User: A loop phenylalanine stands out at this site on the DUF2442 domain-containing protein from Thermotogae. How does my antibody Fv meet it?

Target: MSIGVKSIKSCKPYQLILEFSNGEERAIDLEGILNKGKFSELRDPKVFCSACISFDTIQWSNGLDICPEYLFDHSRPIAALR

Starting Fv: VH: QVQLQESGPGLVKPSETLSLTCTVSGFSVNENYLHWVRQAPGKGLEWLGVINQNGQTRYNTPFTSRLTISVDTSKNQFSLKLSSVTAADTAVYYCARQGLGLRWHWGQGTLVTVSS VL: EIVLTQSPDFQSVTPKEKVTITCRASQSDFVEPHWYQQKPDQSPKLLIKHDSTLMSGIPSRFSGSGSGTDFTLTINSLEAEDAATYYCQQGLTRRRTFGQGTKLEIK

Predicted complex (target, then binder):
Amino acid sequence: MSIGVKSIKSCKPYQLILEFSNGEERAIDLEGILNKGKFSELRDPKVFCSACISFDTIQWSNGLDICPEYLFDHSRPIAALR
Amino acid sequence: QVQLQESGPGLVKPSETLSLTCTVSGFSVNENYLHWVRQAPGKGLEWLGVINQNGQTRYNTPFTSRLTISVDTSKNQFSLKLSSVTAADTAVYYCARQGLGLRWHWGQGTLVTVSS
Amino acid sequence: EIVLTQSPDFQSVTPKEKVTITCRASQSDFVEPHWYQQKPDQSPKLLIKHDSTLMSGIPSRFSGSGSGTDFTLTINSLEAEDAATYYCQQGLTRRRTFGQGTKLEIK
């Protein structure tokens, strides 16, 4: 079974909480990619929180997306009621 | 174990539709990313497209008007149709499953020749 | 659209040498490429994902690095079994395009 992003639970620049197809909710901090080419456009909070689900991953209003395996590998689990 | 096998005609006439089927075992076609990739003789790999577990497709730009990838869950198969073929479409065609950790499982490939 | 251009197209190599293969993306858009090895009459094999992450079971003599638009695959001490064609691949889910390939042959 492949891994994909099912939903975006919250957006707070520059962190997302994502639900993955395996049922896990995970937090990812994307600040580290904001110095890379067109990803610098995500520094605008309106663009960053424009993220929506497209083809099992997140896609921003400027057309960028990220591989869901990258999102999973670079995120961390969220323990309920921490 | 995970296995994929391409099948279909090895010879297709120009202007006709190239049609291939990938029969799989060890996984379900509706639970995976499934790819078609081809390699012309003596050339590099060319990614054609992908279908996800919801039946949505994404095609490499040159193929968007000619390529259809579909799934038959009852037969545990997925397929490729490439319309209006020319000699440039002669290649070995691979089906592949993209699993967890980007671990791909490939079919052995099937040569399709486009010739009059 | 992003084009991946590899260099060199072909290299004749001697065992024990360090070999570097480059992959350059045509645009400033971020790309974290994957690296594949393909031997004659075999399907491609994933060596490195996301620029630098070595896949399980791949020898440690293989490594990847890079940033921006310039990426490299390094074989630190070439072995005869490493004669193959190497591809970088764009890592985006909806765009899995390959570089043109780099063929390594043993001298």

Model: All structures and binding outcomes here are computed predictions, not measurements. Numbering sequentially along each chain, that residue is target F55, and heavy V50, N52, Q56 and R58 gather around it. Heavy Y33 spans target S2 and D56, while the light chain forms salt bridges to target K36, D65 and D73.

User: If the starting design acquires heavy R58I, heavy Q98T and light G91M, which way does binding move?

Model: Most likely downward. Heavy I58 still rests on target F55, heavy T98 keeps the backbone hydrogen bond with target S2, and light M91 only grazes the target. These contacts leave the drop unexplained.

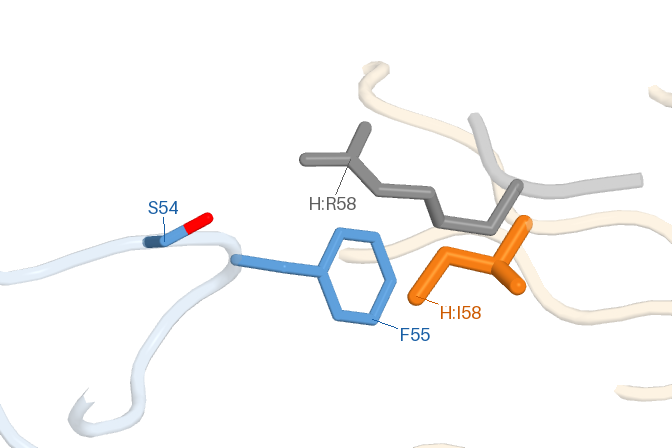
Heavy R58I beside target S54 and F55, with the old side chain gray, the new orange and target residues blue. In every panel, a dashed line is a polar contact in that particular model; the text counts only contacts that most of the models share.

User: Do heavy Q53L and L100I favour binding or disfavour it?

Model: Neither, the prediction suggests. Heavy L53 adds a backbone hydrogen bond with target D56, while heavy I100 bonds to target M1 but loses packing against S2 and I3. Gains and losses may cancel, and the starting design remains the current lead.

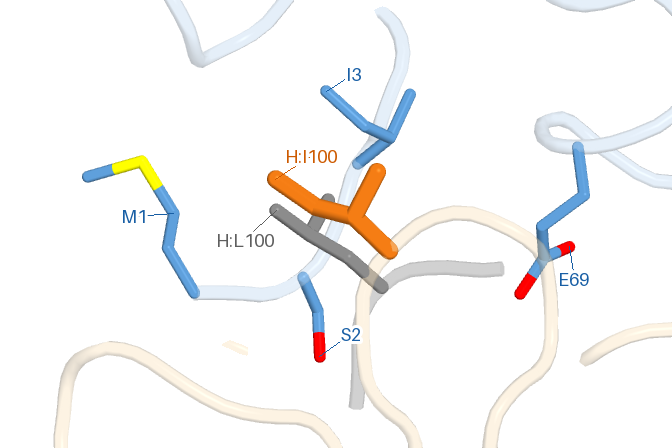
Heavy L100I near target M1, S2 and I3.

User: Is a variant with heavy E31R, heavy N32S and light K49L preferable to the current lead?

Model: No, the lead is predicted to bind better. Leucine cannot keep light K49's salt bridge to target D73, and heavy R31 loses packing against target M1. The pose also shifts, breaking heavy Y33's hydrogen bonds to target S2 and D56.

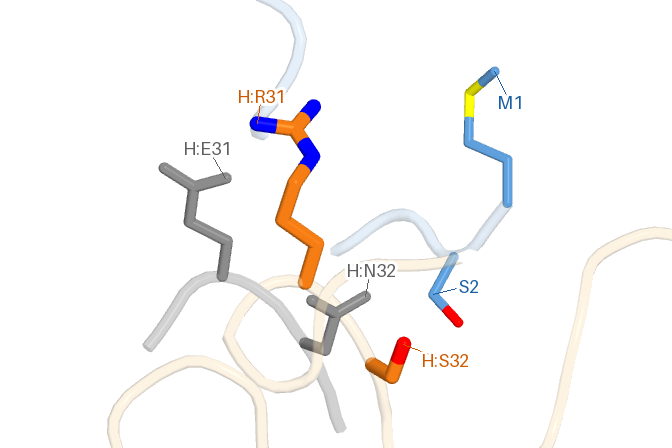
Heavy E31R and N32S beside target M1 and S2.

User: Does the antibody bind better with heavy Q53L, heavy L100I and light F30V?

Model: No, predicted binding is about the same. Heavy L53 again bonds to target D56, while heavy I100 only brushes target M1 and I3. Light position 30 makes no lasting contact either way, which may explain why adding its mutation changes little.

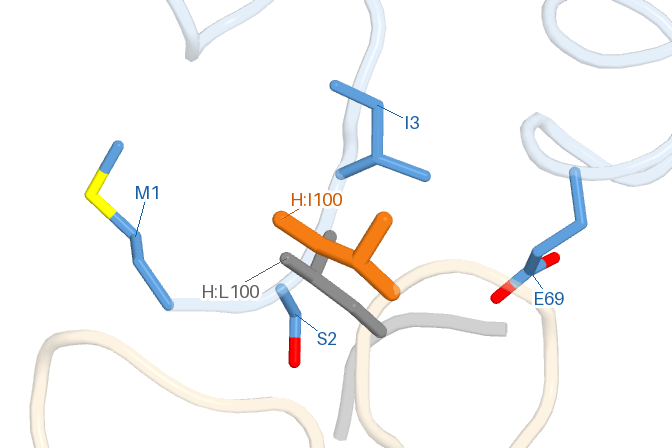
Heavy L100I with target M1, S2, I3 and E69.

User: I need something at least as good as the current lead. Does heavy T57Y with light H50K clear that bar?

Model: No, it is predicted to fall short. Light K50 trades histidine's packing against target E69 and Y70 for a salt bridge to D73, and heavy Y33 and Q98 lose their bonds to target S2. Heavy position 57 stays peripheral. The new charge pair apparently cannot cover the losses.

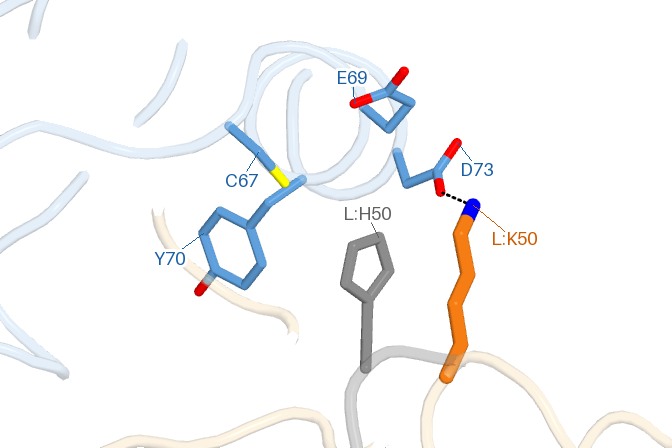
Light H50K among target E69, Y70 and D73.

User: Suppose the lead acquires heavy N32S and Y33D. Where does binding go?

Model: Downward, by prediction. Heavy D33 keeps the backbone bond with target S2 but loses the ring's packing and brings negative charge near target D56 and E69. Repulsion plausibly contributes, while heavy position 32 remains marginal.

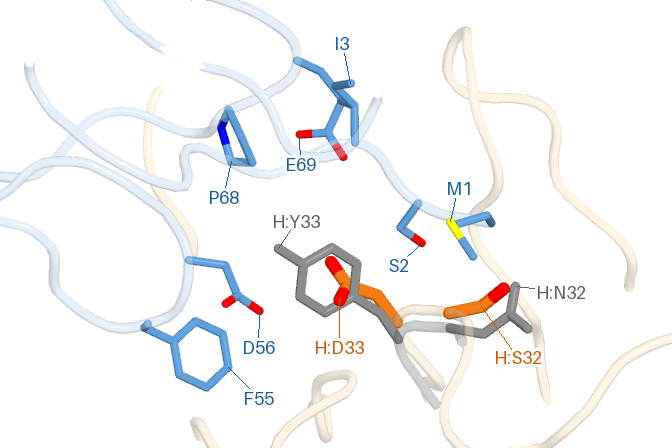
Heavy Y33D and N32S near target S2, D56 and E69.

User: Do heavy V50L and L102H favour binding or disfavour it?

Model: They disfavour it in the model. Heavy L50 still meets target F55, but heavy H102 largely loses leucine's contact with target E69, and light D29 leaves target K38. Lost packing may be the cost.

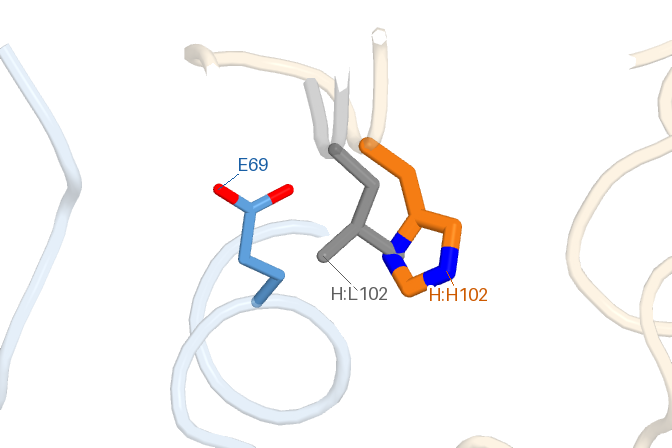
Heavy L102H beside target E69.

User: Would heavy N52D with light L92R be preferred over the lead?

Model: No, the lead has better predicted binding. Light R92 gains a salt bridge to target D65, but heavy D52 replaces a hydrogen bond to target D56 with a like-charge encounter. A neutral amide probably suits that acidic neighbour better.

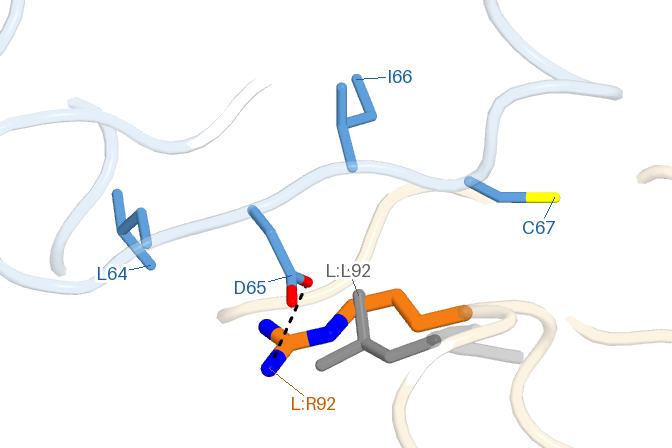
Light L92R near target L64, D65 and I66.

User: Is binding better with heavy Q53L, light V31L and light E32S?

Model: Yes, it is predicted to be better, and this variant becomes the current lead. Light L31 reaches a hydrophobic patch that the shorter valine misses: target I33, F39 and Y70. Light S32 gives up the salt bridge to target K36 and contact with Y70, while heavy L53 bonds to and lies against target D56. Earlier Q53L variants stay level, which points toward the light mutations without separating them.

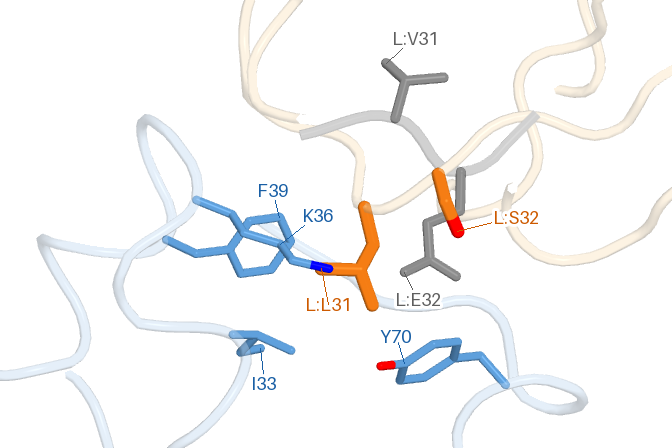
Light V31L and E32S with target I33, K36, F39 and Y70.

User: Does a variant with heavy L53N, light S28R and light R94Y at least match this new lead?

Model: No, its modelled binding falls short. Light Y94 keeps contact with target F55 but lacks the charge to pair with D65. Light R28 loses serine's hydrogen bond to the target K38 backbone, and heavy N53 lets go of target D56. Any of these could matter.

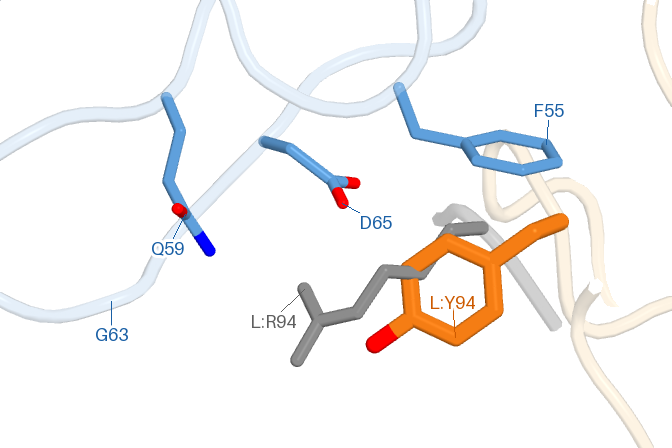
Light R94Y beside target F55 and D65.

User: If the lead takes on light S28T and L92I, which way does binding move?

Model: Probably nowhere; the prediction stays flat. Light T28 retains a hydroxyl and the bonding to target K38's backbone, adding contact with G37. Light I92 stays on the fringe. Neither conservative mutation is carried forward.

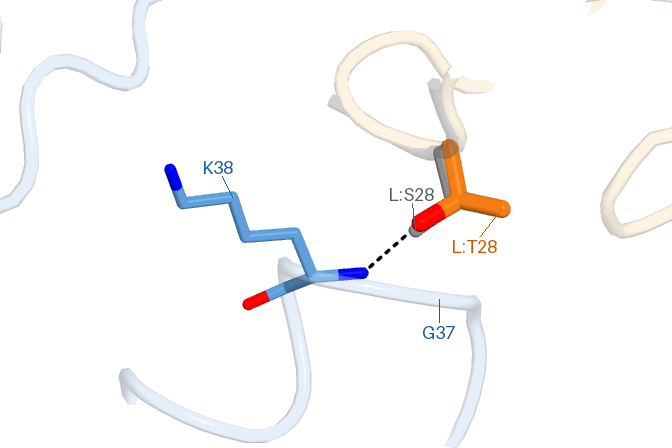
Light S28T beside target G37 and K38.

User: Do heavy N52Y and light D29W help or hinder binding?

Model: Neither, as modelled. Light W29 adds contact with target G63, while heavy Y52 keeps target F55 but loses the hydrogen bond to D56. The larger rings seem merely to redistribute contacts.

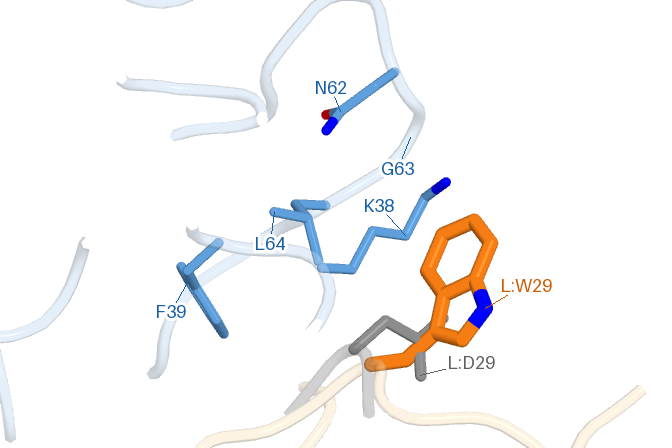
Light D29W near target K38, G63 and L64.

User: Would you choose heavy Y33S with light G91M over the current lead?

Model: No, the lead is expected to bind better. Heavy S33 retains the backbone bond with target S2 but loses tyrosine's packing across S2, I3, D56 and P68. Light M91 gains contact with target C67, apparently without compensating.

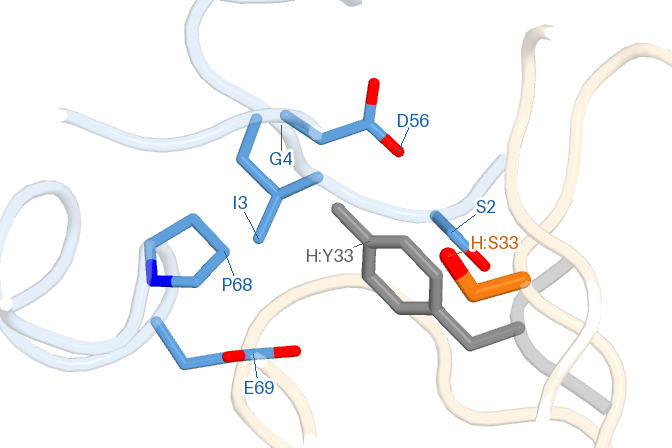
Heavy Y33S among target S2, I3, D56 and P68.

User: Does it bind better with heavy Y33G, heavy L102I and light R94H?

Model: No, predicted binding is far worse. Glycine removes the heavy Y33 ring's contacts, and light H94 reduces the salt bridge with target D65 to a hydrogen bond. Heavy I102 still meets target E69. Weakening two anchors together may explain the large drop.

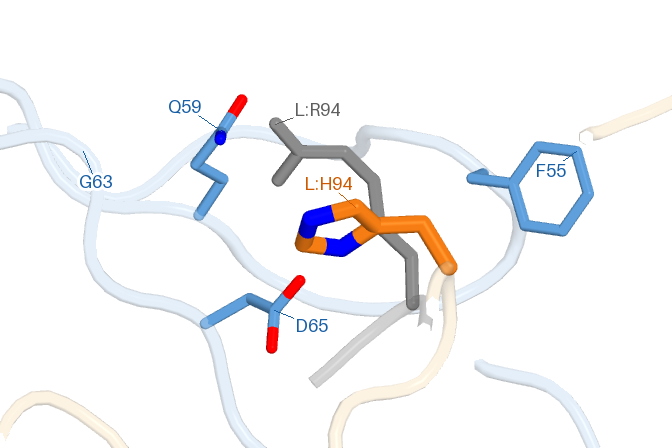
Light R94H beside target F55 and D65.

User: Is heavy R58S with light T93P at least as good as the lead?

Model: Yes, it surpasses it by a large predicted margin and becomes the current lead. Where light T93 only skims target C67, proline nestles against T57, D65, I66 and C67. Its rigid ring may also steady the loop. Heavy S58 still touches target F55, and neither mutation's share is isolated.

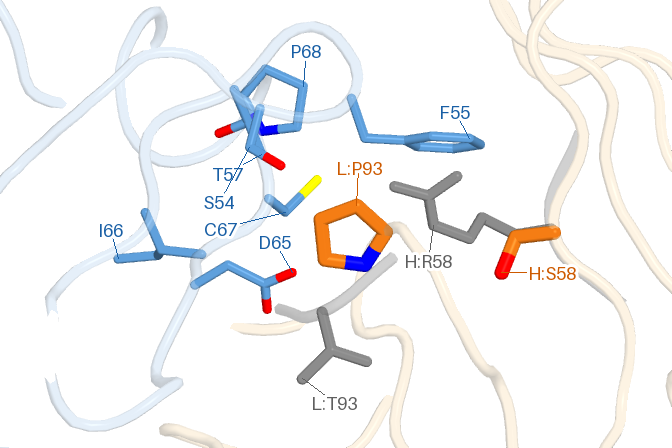
Light T93P and heavy R58S with target F55, T57, D65, I66 and C67.

User: Add heavy L100I, light D51T and light P93G to that lead. Where does binding head?

Model: Downward, the prediction says. Light G93 has a backbone bond with target D65 but none of proline's packing. Light T51 loses target Y70 and H74, and heavy I100 loses target I3 and F72, so the cost may be shared.

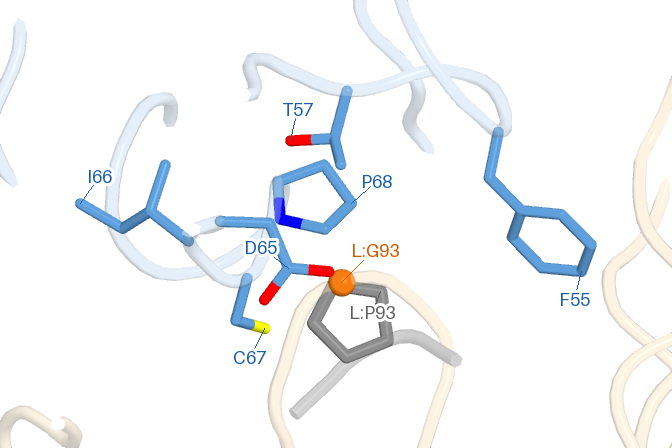
Light P93G near target T57, D65, I66 and C67.

User: Do light F30V and P93F favour binding or disfavour it?

Model: They are predicted to disfavour it. Light F93 reaches target F55 and P68 but loses packing against D65 and I66, while heavy contacts with target M1, S2 and F72 drop away. Light position 30 hardly engages, so the bulkier ring at 93 is the likelier cause.

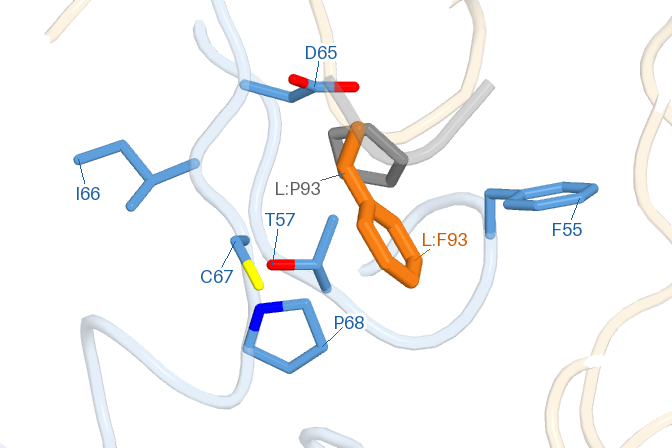
Light P93F among target F55, T57, C67 and P68.

User: Is the heavy Q98R and L102K variant preferable to the lead?

Model: No, computed binding favours the lead. Heavy R98 gains a salt bridge to target E69, but heavy K102 loses both leucine's packing and its backbone bond there. Opposite charge seems a poor substitute for that fit.

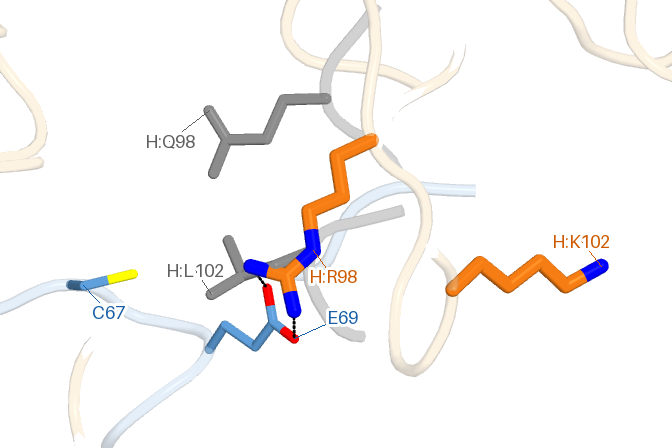
Heavy Q98R and L102K near target C67 and E69.

User: Which design is best overall, and what does this target want?

Model: The best carries heavy Q53L and R58S with light V31L, E32S and T93P, and is predicted to bind far better than the start.

Final Fv: VH: QVQLQESGPGLVKPSETLSLTCTVSGFSVNENYLHWVRQAPGKGLEWLGVINLNGQTSYNTPFTSRLTISVDTSKNQFSLKLSSVTAADTAVYYCARQGLGLRWHWGQGTLVTVSS VL: EIVLTQSPDFQSVTPKEKVTITCRASQSDFLSPHWYQQKPDQSPKLLIKHDSTLMSGIPSRFSGSGSGTDFTLTINSLEAEDAATYYCQQGLPRRRTFGQGTKLEIK

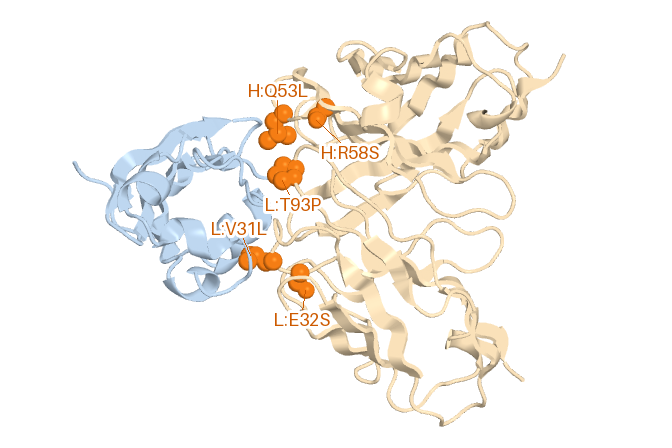
The whole complex, with the target pale blue, the binder pale orange and side chains that differ from the start as orange spheres.

The predictions favour close nonpolar packing from the light chain: leucine at 31 against target I33, F39 and Y70, and proline at 93 against target T57 and D65 through C67. They also favour keeping positive light R94 and K49 opposite target D65 and D73, with light H50 and D51 beside target Y70.

On the heavy chain, they favour tyrosine at 33 across target S2, I3, D56 and P68, leucine at 102 against target E69, and uncharged residues at 52 to 54 near target F55 and D56.

Because the mutations come in groups, these preferences are inferences. The predictions argue against shrinking heavy Y33, placing acids beside target D56, replacing light P93 with glycine or phenylalanine, and trading established packing for a new salt bridge.